Nanobody variants against the sporulation protein YabP

The target was the sporulation protein YabP from Clostridia, possibly a single domain of it: MPAKEPEPKKIVKDVPHTVVMQNRERMTITGVNDVESFNEEIISVSTSVGYVIVKGTGLHINKLSLDDGELMVEGYIDGLNYTDKIDSHGKTSGFLGKMFK

The starting nanobody, numbered sequentially like the target, was: QVQLQESGGGLVQAGGSLTLSCAVSGLTDRILLMGWFRQAPGKEREFVAAILSLDGGTYYTDSVKGRFTISRDNAKNTVFLQMNSLKPEDTAVYYCAASSDIDIGELRYPDFYDYWGQGTQVTVSS

In silico complex, binder last:
């Protein structure tokens, strides 16, 4: 009776996610699916590993390529949090941020 | 597909004002950057102004700063160029342009933009 050994499963990472911060003034995020909302204090970003909430002051976008999944933000960055709870039913959809301005 | 349509060009005296409009139709949710360029006869198309759709950041060429204002009406998918204190050297065909990417280091170059309108003539008389 042959011993059963589980086959190793290869985890395929479709879109790699990284965050690089320089001097709390510039943040580059990869694995970006969409920018859900943006203002000078809070950015909500959908990524391959969940939602990223970036907080700061004077935040603005230097570069965004959705085909490359890359976002570059400048400003003064206070922090970054991950959450799995913001989805298509939440109020942080991309249109909501623009409509309030 | 995205379509851009300029309006508001015309003849105006030096020192006057004019507002250009650019109506955007089609699959507009992929447009992240809107710009205005201008071309005088015999010259290359040159950057005038740009606006980012997400954070509303604005950028201007030096010769129009303080005189021109780019703005956007998201409800109407329309971008405007308010031109004040017009000078004869502002005479040109003005083009609206759009890109599906943002890169503030490239926004002054026509080749960065994916979509273009047909242009509207602005003539400033002495």
């Amino acid at each position: 009776m042959p011993a059963k050994e589980p086959e190793p499963k290869k985890i395929v990472k479709d879109v790699p996610h990284t965050v690089v911060m320089q001097n709390r003034e510039r943040m580059t995020i990869t694995g970006v699916n969409d920018v859900e909302s943006f203002n000078e204090e809070i950015i909500s970003v959908s990524t391959s590993v969940g939602y990223v909430i970036v907080k700061g002051t004077g935040l603005h976008i230097n570069k965004l390529s959705l085909d490359d999944g890359e976002l570059m933000v400048e400003g003064y960055i206070d922090g970054l949090n991950y959450t799995d709870k913001i989805d298509s039913h939440g109020k942080t959809s991309g249109f909501l941020g623009k409509m309030f301005k | 597909q995205v379509q851009l349509q300029e309006s508001g060009g015309g003849l105006v005296q030096a020192g006057g004002s004019l507002t250009l409009s650019c109506a955007v139709s089609g699959l507009t949710d992929r447009i992240l950057l809107m710009g205005w360029f201008r071309q005088a006869p015999g010259k290359e198309r040159e950057f005038v102004a740009a606006i980012l759709s997400l954070d509303g950041g604005t950028y201007y060429t030096d010769s129009v700063k303080g005189r021109f204002t780019i703005s956007r009406d998201n409800a109407k998918n329309t971008v405007f160029l308010q031109m004040n204190s017009l000078k004869p050297e502002d005479t040109a065909v003005y083009y609206c342009a759009a890109s599906s990417d943002i890169d503030i280091g490239e926004l002054r170059y026509p080749d960065f933009y994916d979509y273009w309108g047909q242009g509207t003539q602005v003539t400033v008389s002495s």

All structures and binding effects described here were computed rather than measured.

With D103F, the binder's engagement with the target was predicted to be impaired. Binder D103, in CDR3, had rested against target K63. The phenylalanine kept that contact, but the binder moved on the target, which suggested that a bulky ring was awkward beside this lysine. The starting design was kept.

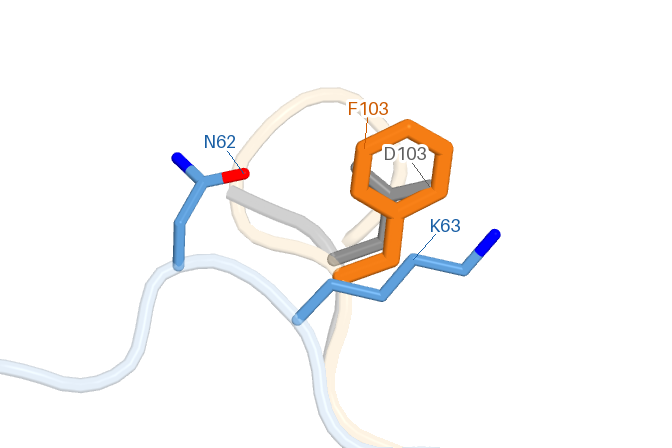
D103F beside target N62 and K63, with the old side chain gray, the new one orange and target residues blue. Here and below, any dashes link polar atoms that lie close in one sampled model; the discussion ignores those that don't recur across predictions.

The computed result for D103Y+I104E was much weaker binding. Binder D103 had touched target K63, while I104 lay against target N62 and shared a backbone hydrogen bond with it. The variant could not be placed reliably, so its contacts were unknown. The added ring, the new charge at a formerly hydrophobic position or both could have been responsible, and neither mutation was kept.

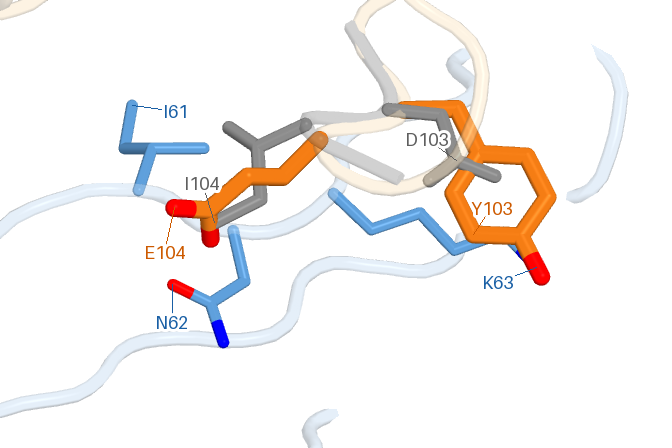
D103Y+I104E laid onto the earlier design's pose, near target I61, N62 and K63.

Against the starting design, I104V likely won on binding. Like isoleucine, the valine lay against target N62 and made the backbone hydrogen bond to it, so the contacts did not explain the gain. Possibly the shorter side chain, still beta-branched and suited to an extended backbone, sat more easily against the target strand. This became the best design so far.

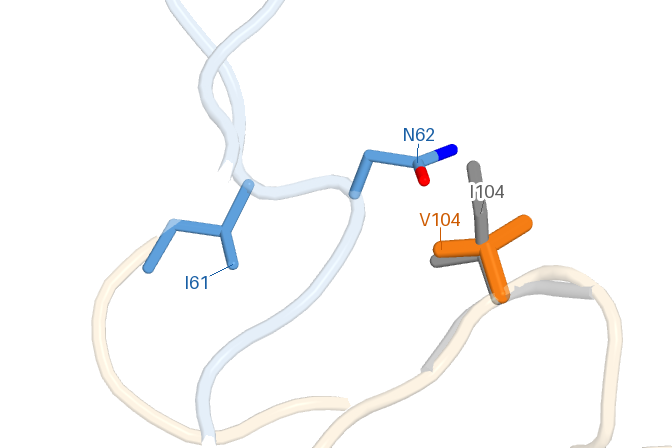
I104V near target I61 and N62, with the old binder laid onto the new pose.

Adding S53E+Y115E was expected to impair engagement. Binder S53 in CDR2 had only grazed target K98, and Y115 in CDR3 had only grazed target K4. Although glutamate can pair with lysine, neither new residue held a lasting contact, and the binder changed position. The loss could not be assigned to either mutation, and both were dropped.

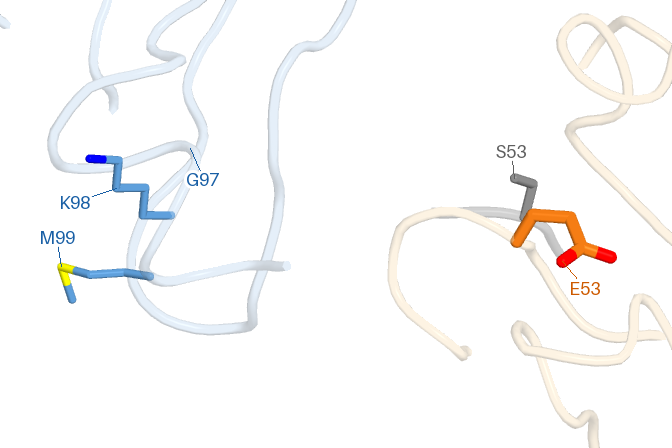
S53E with target G97, K98 and M99.

For D101E, computed binding was about unchanged. Binder D101 in CDR3 had leaned on target S65. In an altered pose, the longer glutamate kept that contact and added a hydrogen bond to S65, but also came close to the acidic target residues D67 and D68. Repulsion may have offset the new bond. The I104V design remained the best so far.

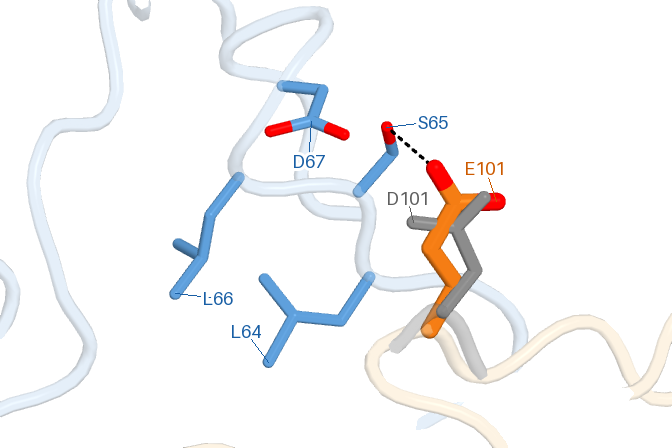
D101E with target L64, S65, L66 and D67.

Compared with the best design so far, L32F likely came out ahead on binding. Binder L32 in CDR1 had reached target L64, whereas the phenylalanine covered both L64 and L66. Binder R30 also gained contact with target L66, and I102 with target K63. The broader ring probably suited the hydrophobic surface formed by the two leucines. L32F was carried forward with I104V.

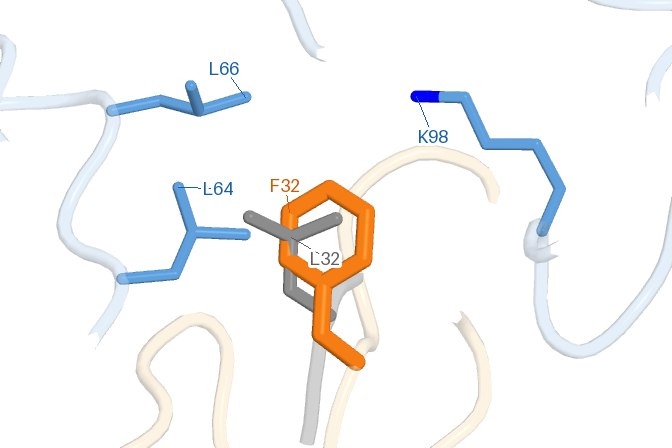
L32F with target L64, L66 and K98.

With T28D, engagement was predicted to be roughly preserved. Neither threonine nor aspartate at this CDR1 position stayed in contact with the target. The binder did reposition, and its R30 traded contact with target L66 for a salt bridge to target D34, apparently an even exchange. The mutation was not retained.

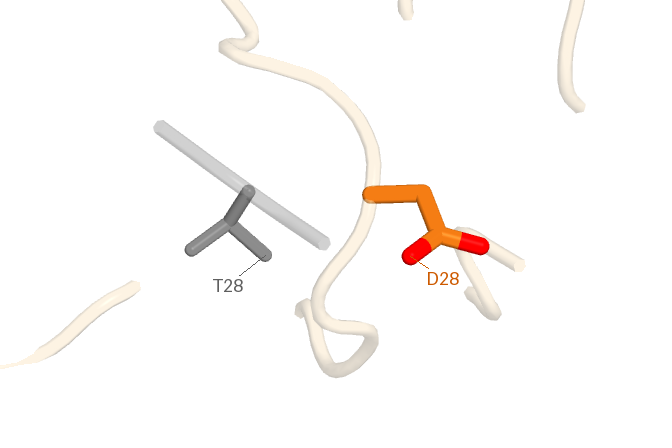
T28D with the old binder laid onto the new pose and no target residue close enough to be drawn.

Modelled binding for D103N was essentially unaltered. By this stage binder D103 only brushed target N62 and K63, and asparagine did the same. Removing the charge while keeping the size made little difference, which suggested that the earlier phenylalanine had suffered from its bulk more than from lost attraction to K63. D103 stayed.

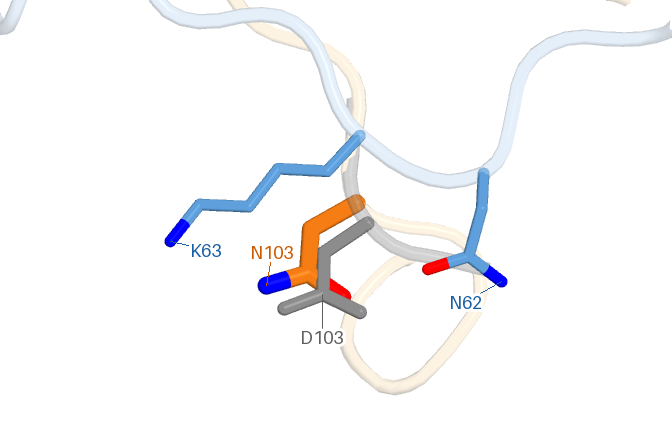
D103N with target N62 and K63.

Against the best design so far, I102F likely lost on binding by a wide margin. Binder I102 in CDR3 had nestled against target I61, K63 and L64, with a backbone hydrogen bond to L64. Phenylalanine kept the bond and the I61 and K63 contacts, but its packing moved from L64 to N62. The binder was displaced, bringing its D101 near the like-charged target D67. The ring seemed too large for the space by I61 and L64, and it was discarded.

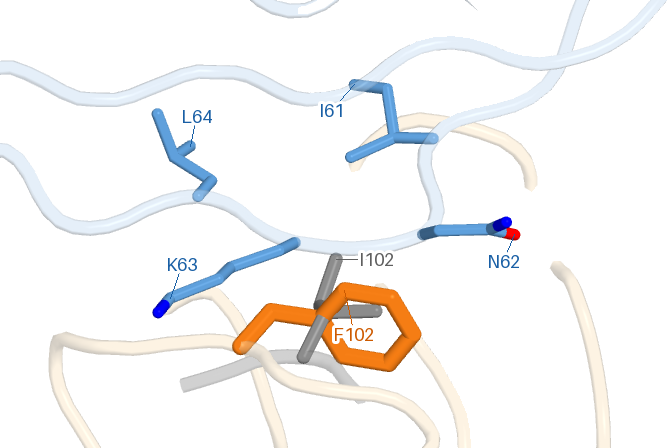
I102F with target I61, N62, K63 and L64.

When the binder took on D101E+I102V, its predicted engagement was enhanced. In an adjusted pose, E101 again added a hydrogen bond to target S65 while approaching D67 and D68. V102 gave up isoleucine's contact with target K63 but kept I61, L64 and the backbone bond to L64. D101E alone had made little difference before L32F was present, hinting that the compact valine helped, but I102V was never tried alone and the gain belonged to the pair. Both joined L32F and I104V in the best design so far.

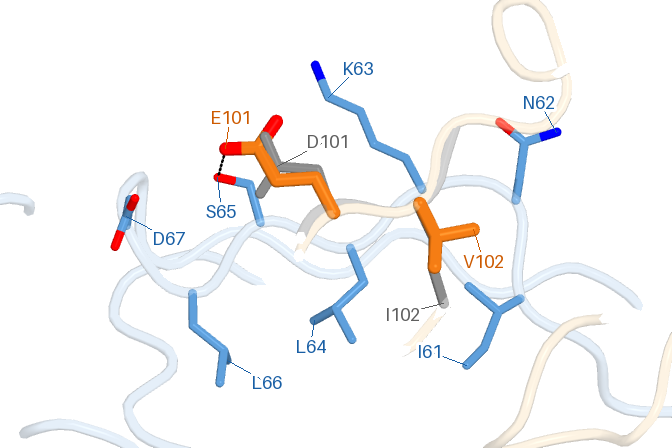
D101E+I102V along target residues I61 to D67.

The calculation for D55L gave far weaker binding. Binder D55 in CDR2 had touched target F38, H60 and I61, with its side chain hydrogen-bonded to the I61 backbone. Leucine cannot make that bond. In a new pose it lay against target F38, N39, E40 and H60 and bonded to I61 through its own backbone instead. Binder L54 gained target F38, while V102 lost target I61. The aspartate had probably helped hold both loops in register, and it was retained.

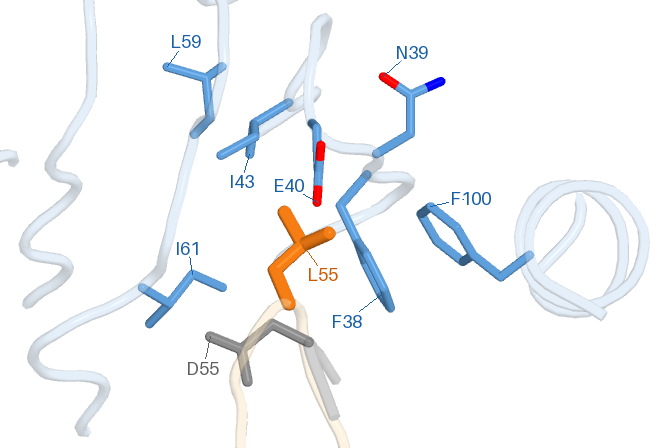
D55L near target F38, N39, E40 and I61, with the old binder laid onto the new pose.

Relative to the best design so far, L54A+V104L likely fell far behind on binding. Binder L54 in CDR2 had covered target V35 and I61, whereas alanine reached only F38. L104 kept valine's contact and backbone bond with target N62. The binder settled differently, with its M34 and S53 meeting target M99. Lost hydrophobic packing at position 54 was a plausible cause, although the larger residue at 104 could also have contributed. Neither mutation was adopted.

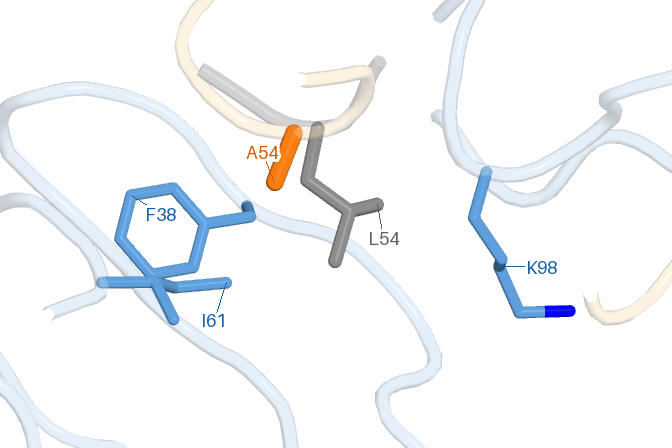
L54A near target F38, I61 and K98, with the old binder laid onto the new pose.

With V102W, engagement was expected to be severely impaired. Binder V102 had fitted against target I61 and L64 and shared a backbone hydrogen bond with L64. No trustworthy arrangement of the complex emerged with tryptophan. As with phenylalanine, the side chain was probably too large for the site, and valine was kept.

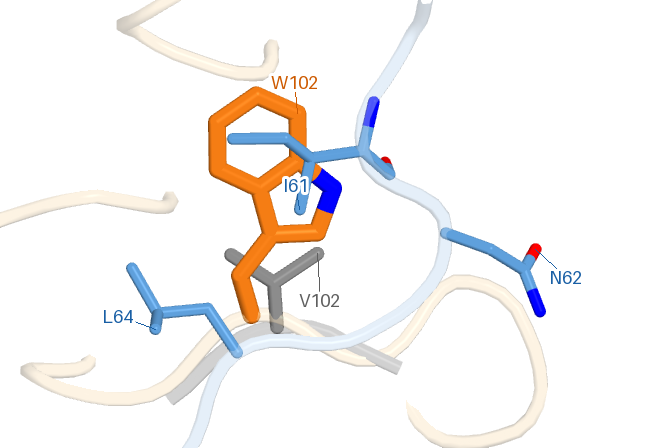
V102W with target I61, N62 and L64.

Computed binding for V102Y was much weaker. Tyrosine preserved the backbone bond to target L64 and the contact with I61, but lay against N62 in place of L64. As the binder moved, its D55 lost both the contact with target H60 and the hydrogen bond to the I61 backbone. Bulk in CDR3 thus appeared to disturb CDR2 as well. Valine again stayed.

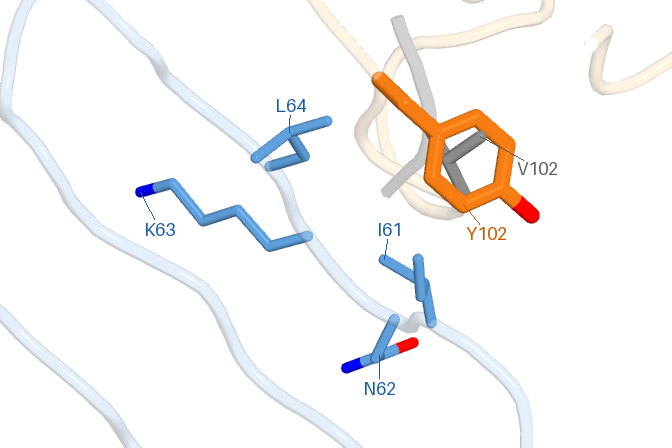
V102Y with target I61, N62, K63 and L64.

Against the best design so far, Y59W+V104Q likely lost heavily on binding. Binder Y59 in CDR2 had skimmed target I61, and tryptophan made no persistent contact. Q104 kept the contact and backbone bond with target N62 and added a hydrogen bond to the I61 backbone, while the pose changed. The extra bond was evidently not enough, but the contacts did not reveal which mutation was costly. Both were set aside.

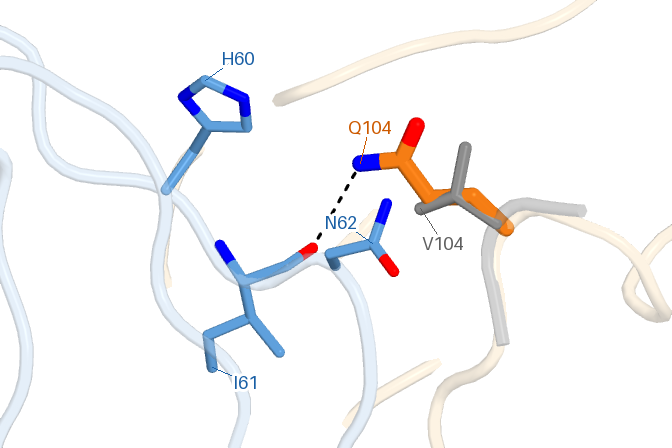
V104Q with target H60, I61 and N62.

Introducing F32T was predicted to impair engagement greatly. Binder F32 had spanned target L64 and L66. Threonine reached neither and touched target L96 instead, in a changed pose that also took binder E101 away from target D68. A small polar residue presumably could not cover the leucine pair, consistent with the earlier gain from leucine to phenylalanine. F32 was kept.

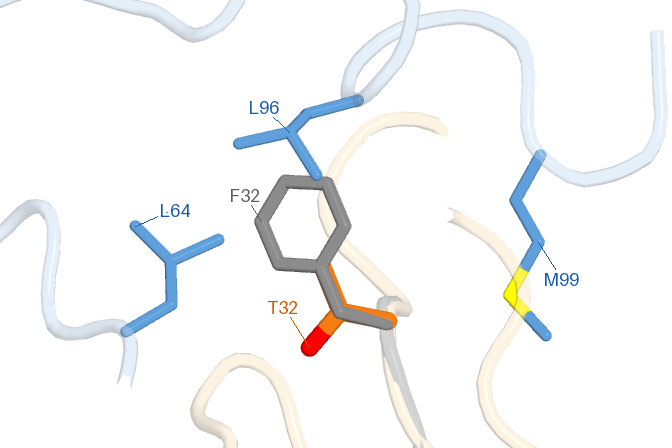
F32T near target L64, L96 and M99, with the old binder laid onto the new pose.

For R30V+Y59W, modelled binding was far weaker. Binder R30 in CDR1 had lain against target L66, which the shorter valine failed to reach, and W59 again lacked tyrosine's light contact with target I61. Y59W appeared in two heavily penalized variants but never alone, so its effect could not be separated from that of losing the arginine. The best design so far was unchanged.

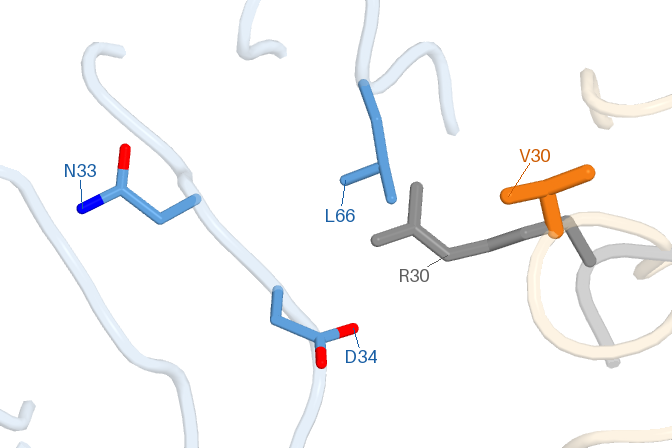
R30V with target N33, D34 and L66.

The best design overall carried L32F+D101E+I102V+I104V. It was predicted to bind far better than the starting nanobody, and its interface was modelled with confidence.

Its sequence was: QVQLQESGGGLVQAGGSLTLSCAVSGLTDRIFLMGWFRQAPGKEREFVAAILSLDGGTYYTDSVKGRFTISRDNAKNTVFLQMNSLKPEDTAVYYCAASSEVDVGELRYPDFYDYWGQGTQVTVSS

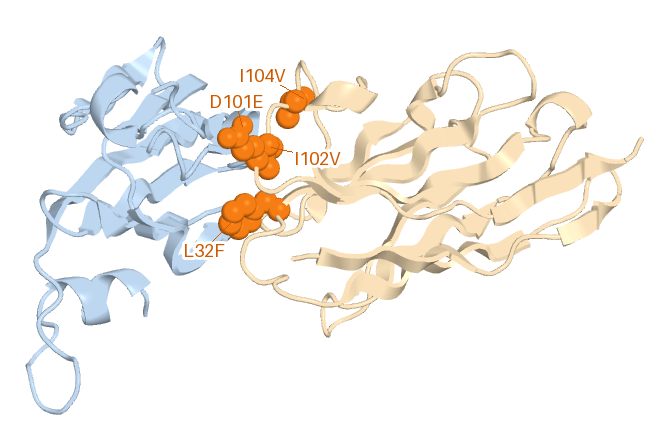
The whole final complex, with the target pale blue, the binder pale orange and the side chains that differ from the start as orange spheres.

The predictions favored a binder that followed the target strand from H60 to S65, with backbone hydrogen bonds from binder positions 102 and 104 to target L64 and N62. Compact, beta-branched valines did best at both positions. Around them, the favored design placed an aromatic ring at 32 over target L64 and L66, and an aspartate at 55 bonded to the target I61 backbone. It also retained binder L52 against target I61, L54 against V35 and I61, and R30 against L66, though none of these was mutated alone. Position 101 accepted either acidic residue beside target S65, despite the nearby D67 and D68, and 103 accepted aspartate or asparagine.

The predictions argued against aromatic residues at 102 above all, and also against phenylalanine at 103, a small polar residue at 32 and a hydrophobic replacement for D55. Longer side chains at 104 and tryptophan at 59 fared poorly too, but only in combinations. Acidic residues added at the fringe of the interface brought no predicted gain.